Mutations in a minibinder against a Bacteroidales GIN domain-containing protein

A site built largely from strands poses a twofold chemical problem: a partner must satisfy exposed backbone amides and carbonyls while fitting its side chains around those already there. The target, a GIN domain-containing protein from Bacteroidales, offered such a site, mixing small and polar residues with a few hydrophobic ones. All structures and binding effects described here were computed, not measured.

Target sequence: MLISNSRYVTNKTLKDVSSSGSGDFTVNGNLNASDGFSVRSSGSSDFRCGVIKADSKDVTVSTSGSGDIELAGVEAYVFMVHISGSADVDCGTAKTKICSIDIKGSGDVKICGSTESVNFSIAGSGDIDAGDFKAESGKASVAGSGDIRCHVERLSDRVRGSGDIHNKY

Starting binder, 70 residues: MELPITITGGIEHRVTFPDPVEYDADEDLVLIRLTPSDSEPVVIREGGRLRLVSVERDDDGNTTLTFRPR

The two are predicted to dock like this:
Amino acid sequence: MLISNSRYVTNKTLKDVSSSGSGDFTVNGNLNASDGFSVRSSGSSDFRCGVIKADSKDVTVSTSGSGDIELAGVEAYVFMVHISGSADVDCGTAKTKICSIDIKGSGDVKICGSTESVNFSIAGSGDIDAGDFKAESGKASVAGSGDIRCHVERLSDRVRGSGDIHNKY
Amino acid sequence: MELPITITGGIEHRVTFPDPVEYDADEDLVLIRLTPSDSEPVVIREGGRLRLVSVERDDDGNTTLTFRPR
């Protein structure tokens, strides 16, 4: 027995969030992002969310400034993190096929879980804590004083400056 | 049944949904439903310090709500 009383579209939720200034944006639950999801924080705006479930779609997290991003987890095909500034991003537990983390500045990223392929890039003094984030292959690059802790089977790495890359594989 | 979103402070918050949305807004609450049969509506609380200043659709059919200070 079915009850129908309206036109039907896909059961999709939030696709994009952009915040500026010094506010907070909190999603109090898990996000079903069947069309992908991206968030951009600038200034000191914080973003918090449960698990972002994008399945075979992409998730992008960007922060330019000092606002922090905190996720309980990410399930996506491609997961990208961009930091330009001093913000911290905690990705929680991620399950992806491709993951790319790019830090320009002094912000930090923490991530757990697994992916097939990863790219870590730091320009500055920020750190990546990915020792509990297992990847089959990847690249890691540090220009400056930042550190990367990772767990990559086949890693190509490069350091220019005082930083360090520690691969626990 | 709902995805609670809390927004406080800031200068601008832009929130984009796929497809057209129906919404009901007052001083501190915006209820958003993706029409027609949205099984998980979104509830946005902005605490009275922000107001919904625009609702726009783009050429791809996405709907963006913009919140700014009062």

Binder strand 1 ran along target Asp24 to Asn28, and strand 2 along target Lys15 to Ser20. Each variant was made from the reference, the best design up to that point, and compared with it. All mutations were in the binder.

(1) R14P + L34V. Arg14 in strand 2 formed a backbone hydrogen bond with target Ser18, and Leu34 in strand 4 lay against target Lys12. Predicted affinity turned out far lower. No reliable complex was obtained. Proline lacks an amide hydrogen and probably disrupted strand pairing, although L34V may have contributed.

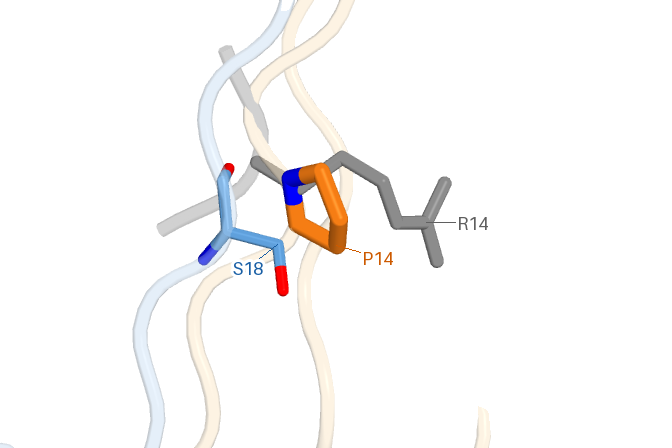
R14P near target Ser18, with the old side chain gray, the new one orange and target residues blue. Each close-up shows one of several predicted models, with close polar atoms joined by dashes; the description keeps to bonds found in a majority of the models.

(2) T8I + T35Y. Thr8 in strand 1 paired with the backbone of target Asp24; loop residue Thr35 had no persistent contact. Calculations indicated that the mutations were roughly neutral toward complex formation. Ile8 kept the pairing, which needs no particular side chain, and Tyr35 reached target Tyr8 without evident benefit.

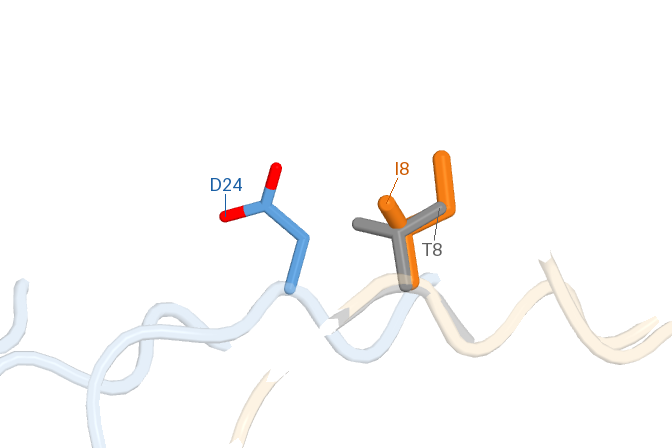
T8I near target Asp24.

(3) P4E + D19A + D38S. Pro4 in strand 1 rested on target Asn28 and hydrogen-bonded to it through the backbone. In the loops, Asp19 grazed target Lys12 and Asp38 had no regular partner. The mutations strengthened the predicted association, and this variant became the reference. Glu4 kept the pairing and packing with Asn28, Ala19 had no lasting contact, and Ser38 brushed target Val9 and Thr10. Binder Pro18 gained target Thr13, while Leu3 and Ile5 lost target Val27. Glutamate may have suited the strand better than proline, but its effect was not isolated.

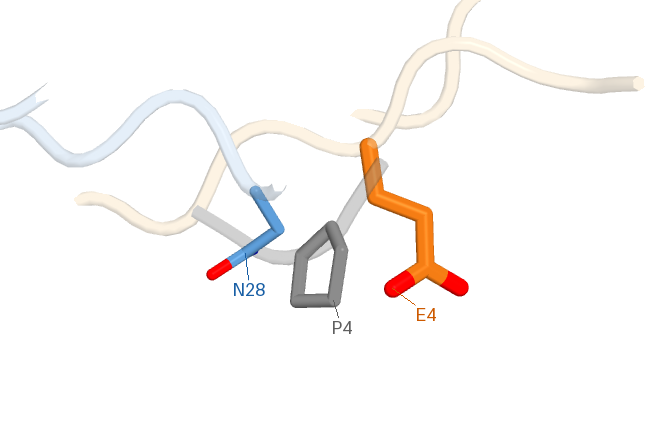
P4E near target Asn28.

(4) E4K + V15T + L31E. Glu4 adjoined target Asn28, Val15 in strand 2 touched target Phe25, and binder Leu31 in strand 4 lay outside the interface. Computed affinity fell. Lys4 still paired with Asn28 but no longer packed against it, Thr15 touched target Leu14 and Phe25, and Glu31 remained unengaged. Binder Ile5 lost Leu14. A hydroxyl among these hydrophobic groups was one plausible cost.

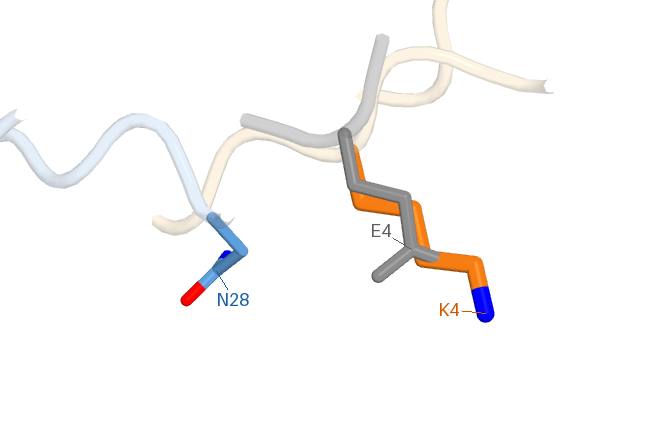
E4K near target Asn28.

(5) G10A + S38F + E40G. These loop residues made only glancing contacts: Gly10 with target Ser20 to Gly23, Ser38 with target Val9 and Thr10, and Glu40 with target Thr10 and Lys12. Calculations indicated that the mutations strongly disfavored complex formation. No dependable binding arrangement emerged. Such light contacts did not explain this, though the turn between strands 1 and 2 may have needed glycine's flexibility.

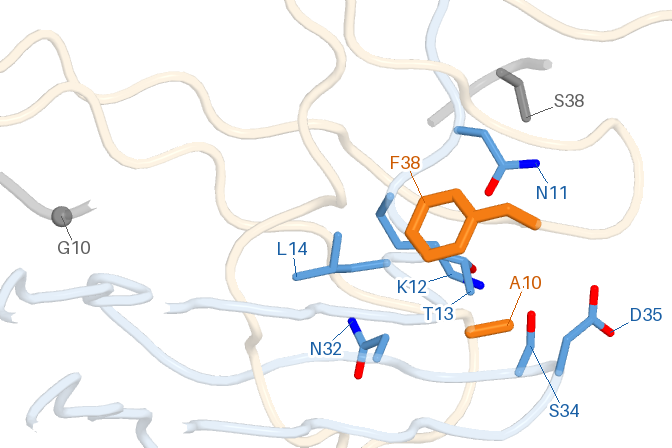
G10A and S38F overlaid on the reference pose, with target Asn11 to Leu14, Asn32, Ser34 and Asp35.

(6) I7L + E46I. Ile7 in strand 1 sat against target Phe25, while Glu46 in strand 5 had no stable contact. Relative to the reference, the modelled association was stronger, and both mutations were carried forward. Leu7 stayed on Phe25, Ile46 remained off the interface, and binder Pro18 lost a contact with target Asp35. Leucine may have fitted the ring better, or isoleucine may have steadied its strand; the contacts did not distinguish these possibilities.

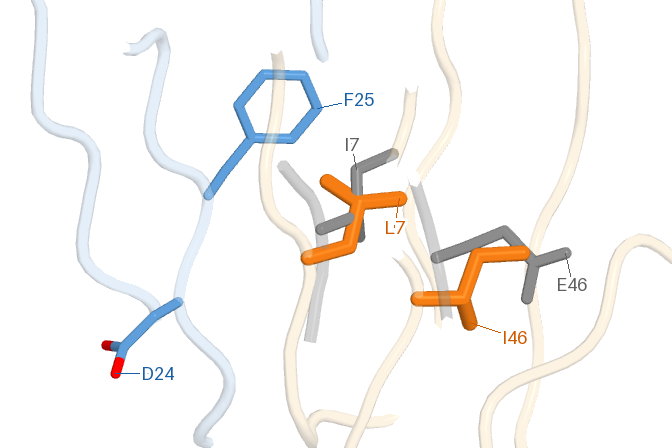
I7L and E46I, with target Asp24 and Phe25.

(7) L3I + T6Y + F17L. In strand 1, Leu3 touched target Leu31, and Thr6 paired with target Thr26 and hydrogen-bonded to target Asn28. Phe17 in strand 2 covered target Leu14. Predicted affinity turned out lower. Ile3 shifted to target Thr13, Leu17 stayed on Leu14, and Tyr6 kept its pairing but merely leaned on Asn28. Losing the hydrogen bond that the short threonine made was one likely cost.

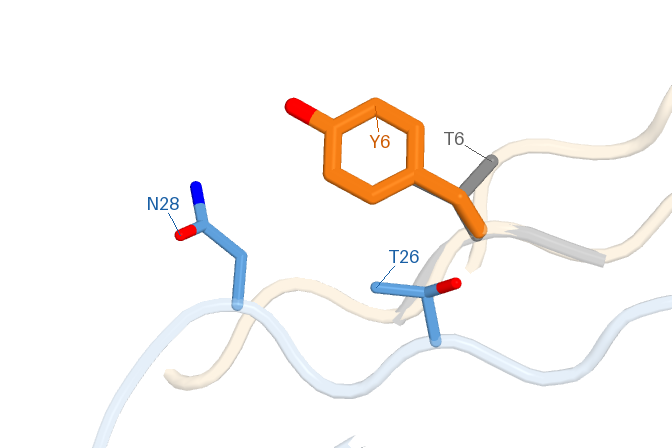
T6Y near target Thr26 and Asn28.

(8) T8Y + I32V. Thr8 paired with target Asp24, and Ile32 in strand 4 had no consistent target contact. Calculations indicated that the mutations favored complex formation, making this the new reference. Tyr8 preserved the pairing, Val32 remained unengaged, and Asn62 in binder strand 7 now met target Lys15. Neither new side chain gained a contact, so the benefit may have been indirect.

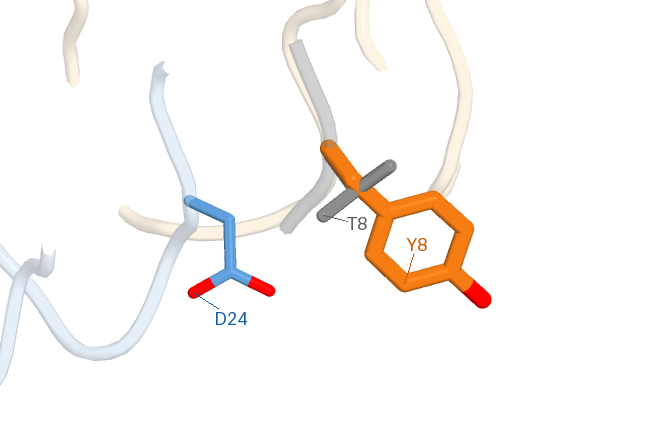
T8Y near target Asp24.

(9) L3I + E12D. Leu3 nestled against target Thr13 and Leu31, and Glu12 in strand 2 paired with target Ser20. The mutations weakened the predicted association. Ile3 moved to target Val27, Asp12 kept its pairing, and binder His13 lost target Gly23. Ile3 had again failed to contact Leu31, suggesting that leucine's shape fitted better, although aspartate's low strand propensity may also have mattered.

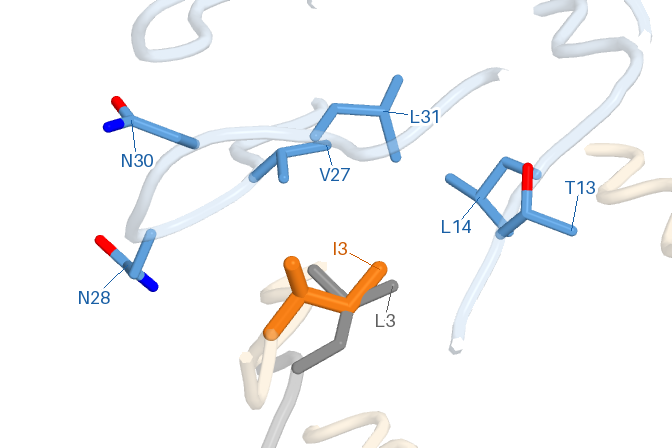
L3I near target Thr13, Leu14, Val27 and Leu31.

(10) E4I + H13F. Glu4 paired with target Asn28. His13 in strand 2 hydrogen-bonded to target Ser19 and lay over target Gly23. Modelled affinity decreased. Ile4 added packing on Asn28, and Phe13 touched target Ser19 and Gly23 to Phe25, but its ring could not form the hydrogen bond. Binder Thr6 also lost its bond to Asn28. Broader nonpolar contact apparently did not repay these polar losses.

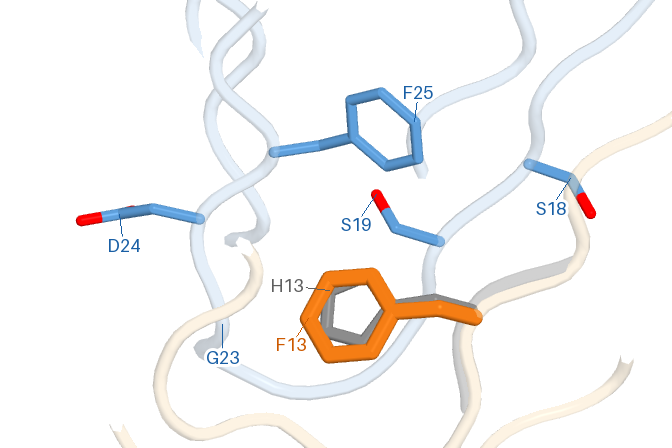
H13F near target Ser19, Gly23, Asp24 and Phe25.

(11) L3F + L7Y. Leu3 contacted target Thr13 and Leu31, and Leu7 contacted target Phe25. Calculations indicated that the mutations strongly disfavored complex formation. Phe3 reached target Leu14, Phe25, Val27 and Leu31, whereas Tyr7 left Phe25 and only skimmed target Gly23. Binder Pro18 lost target Thr13, and Asn62 lost target Lys15. One or both rings were probably too bulky for the original fit.

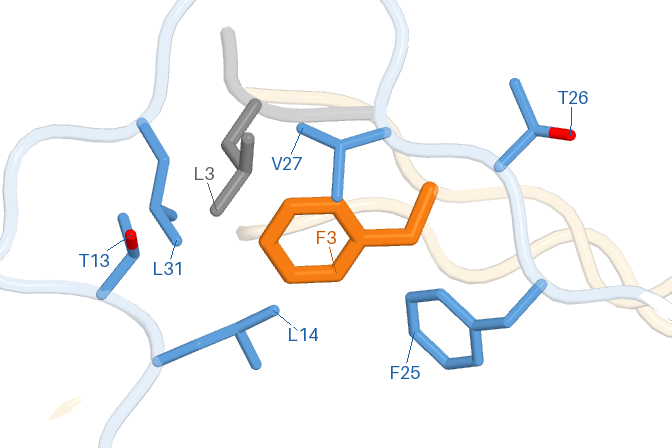
L3F near target Leu14, Phe25, Val27 and Leu31, with the old binder overlaid on the new pose.

(12) E4P + I5N. Glu4 paired with target Asn28, and its neighbor Ile5 rested on target Leu14 and Phe25. The predicted association was greatly weakened, and no credible complex was found. Because the starting design had accommodated Pro4, the likelier cause was placing a polar amide against the hydrophobic patch.

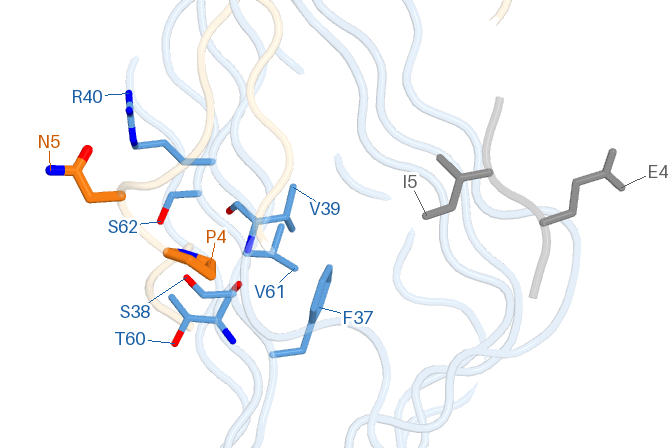
E4P and I5N overlaid on the reference pose, with target Phe37 to Arg40 and Thr60 to Ser62.

(13) M1Q + N62V. Terminal Met1 had no sustained contact, and Asn62 touched target Lys15. Computed affinity was essentially unchanged, and the reference was kept. Gln1 remained free and Val62 scarcely reached Lys15, which binder Thr16 now packed against. The Asn62 contact therefore appeared dispensable.

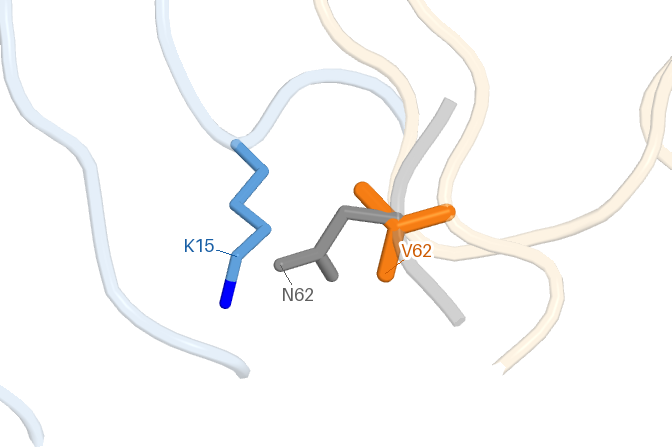
N62V near target Lys15.

(14) E12Q + T16V. Glu12 paired with target Ser20. Thr16, also in strand 2, paired with target Lys15 and Asp16 and lay against the latter. Calculations indicated little effect on complex formation, so neither mutation was retained. Both new residues preserved these contacts, though binder Asn62 lost Lys15. Neither the charge at position 12 nor the hydroxyl at 16 seemed necessary for backbone pairing.

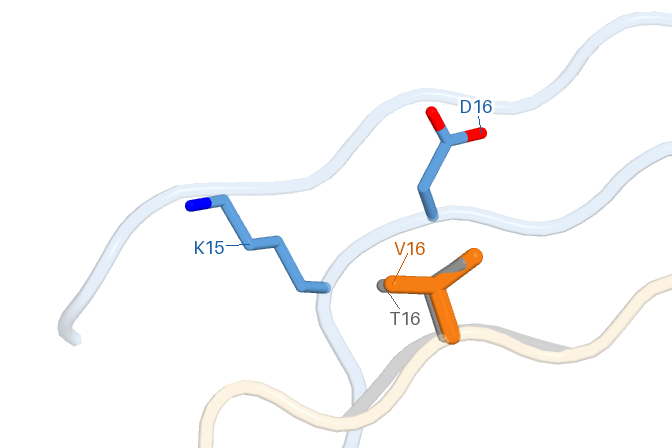
T16V near target Lys15 and Asp16.

(15) E4T + Y8P + L34R. Glu4 and Tyr8 paired with target Asn28 and Asp24, respectively, and Leu34 lightly touched target Lys12 and Thr13. The mutations sharply weakened the modelled association, leaving no trustworthy arrangement. Proline probably broke the pairing that threonine, isoleucine and tyrosine had all supported at position 8. Arg34 may also have been repelled by Lys12.

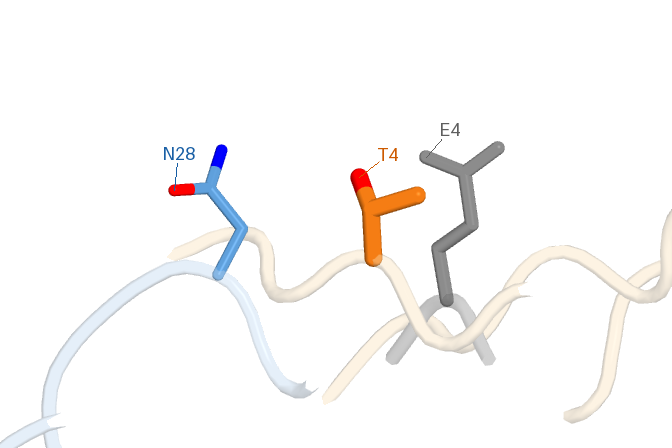
E4T near target Asn28.

(16) R14Q + V15Y. Arg14 paired with target Ser18, and Val15 abutted target Phe25. Predicted affinity turned out far lower. Gln14 kept the pairing, while Tyr15 spread across target Leu14, Val17 and Phe25. Binder Ile5 lost Phe25, His13 lost target Gly23, and Asn62 lost target Lys15. The large ring probably crowded its neighbors away from the target.

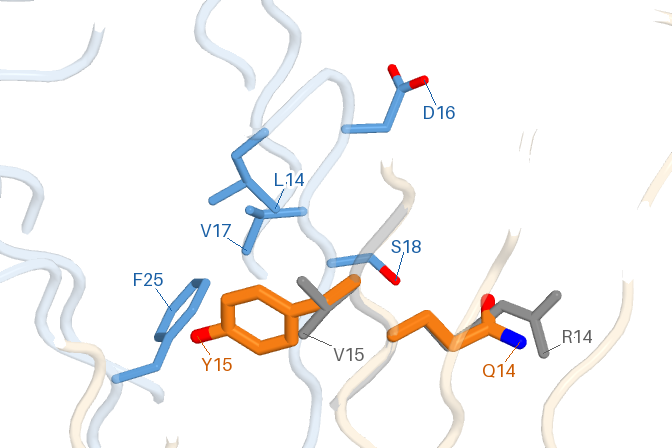
V15Y and R14Q near target Leu14, Val17, Ser18 and Phe25.

Variant 8 was the best design overall, carrying P4E + I7L + T8Y + D19A + I32V + D38S + E46I. It was predicted to bind far better than the start, with a confidently modelled interface.

Final sequence: MELEITLYGGIEHRVTFPAPVEYDADEDLVLVRLTPSSSEPVVIRIGGRLRLVSVERDDDGNTTLTFRPR

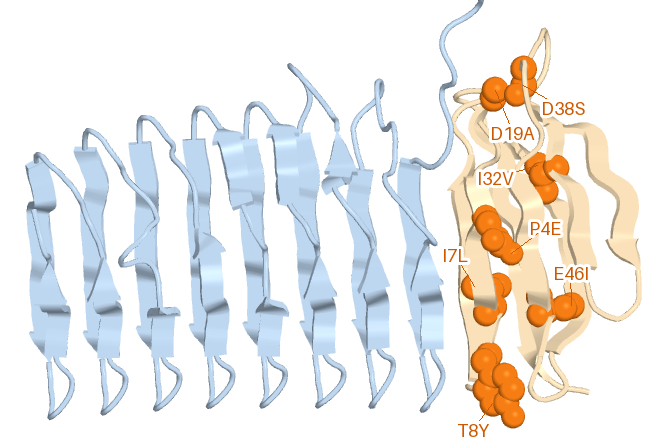
The final complex, with the target pale blue, the binder pale orange and side chains that differ from the start as orange spheres.

The predictions favored two binder strands paired with the target backbone: positions 4, 6 and 8 with target Asn28, Thr26 and Asp24, and positions 11, 12, 14 and 16 with target Ser20, Ser18, Asp16 and Lys15. Positions 8, 12 and 16 tolerated some side-chain variation. The hydrophobic center suited moderately sized aliphatic residues, with binder Ile5, Leu7 and Val15 on target Phe25 and Leu3 on target Leu31, while binder Phe17 covered target Leu14. Hydrogen-bonding side chains were preferred at binder Thr6 and His13, facing target Asn28 and Ser19.

The predictions argued against proline at 8 or 14, polar residues at 5 or 15, large rings at 3, 7 or 15, isoleucine at 3 and, more tentatively, replacing Gly10. Because every variant combined mutations, these preferences remained inferences. Overall, the calculations favored preserved pairing and a close fit over additional contact area.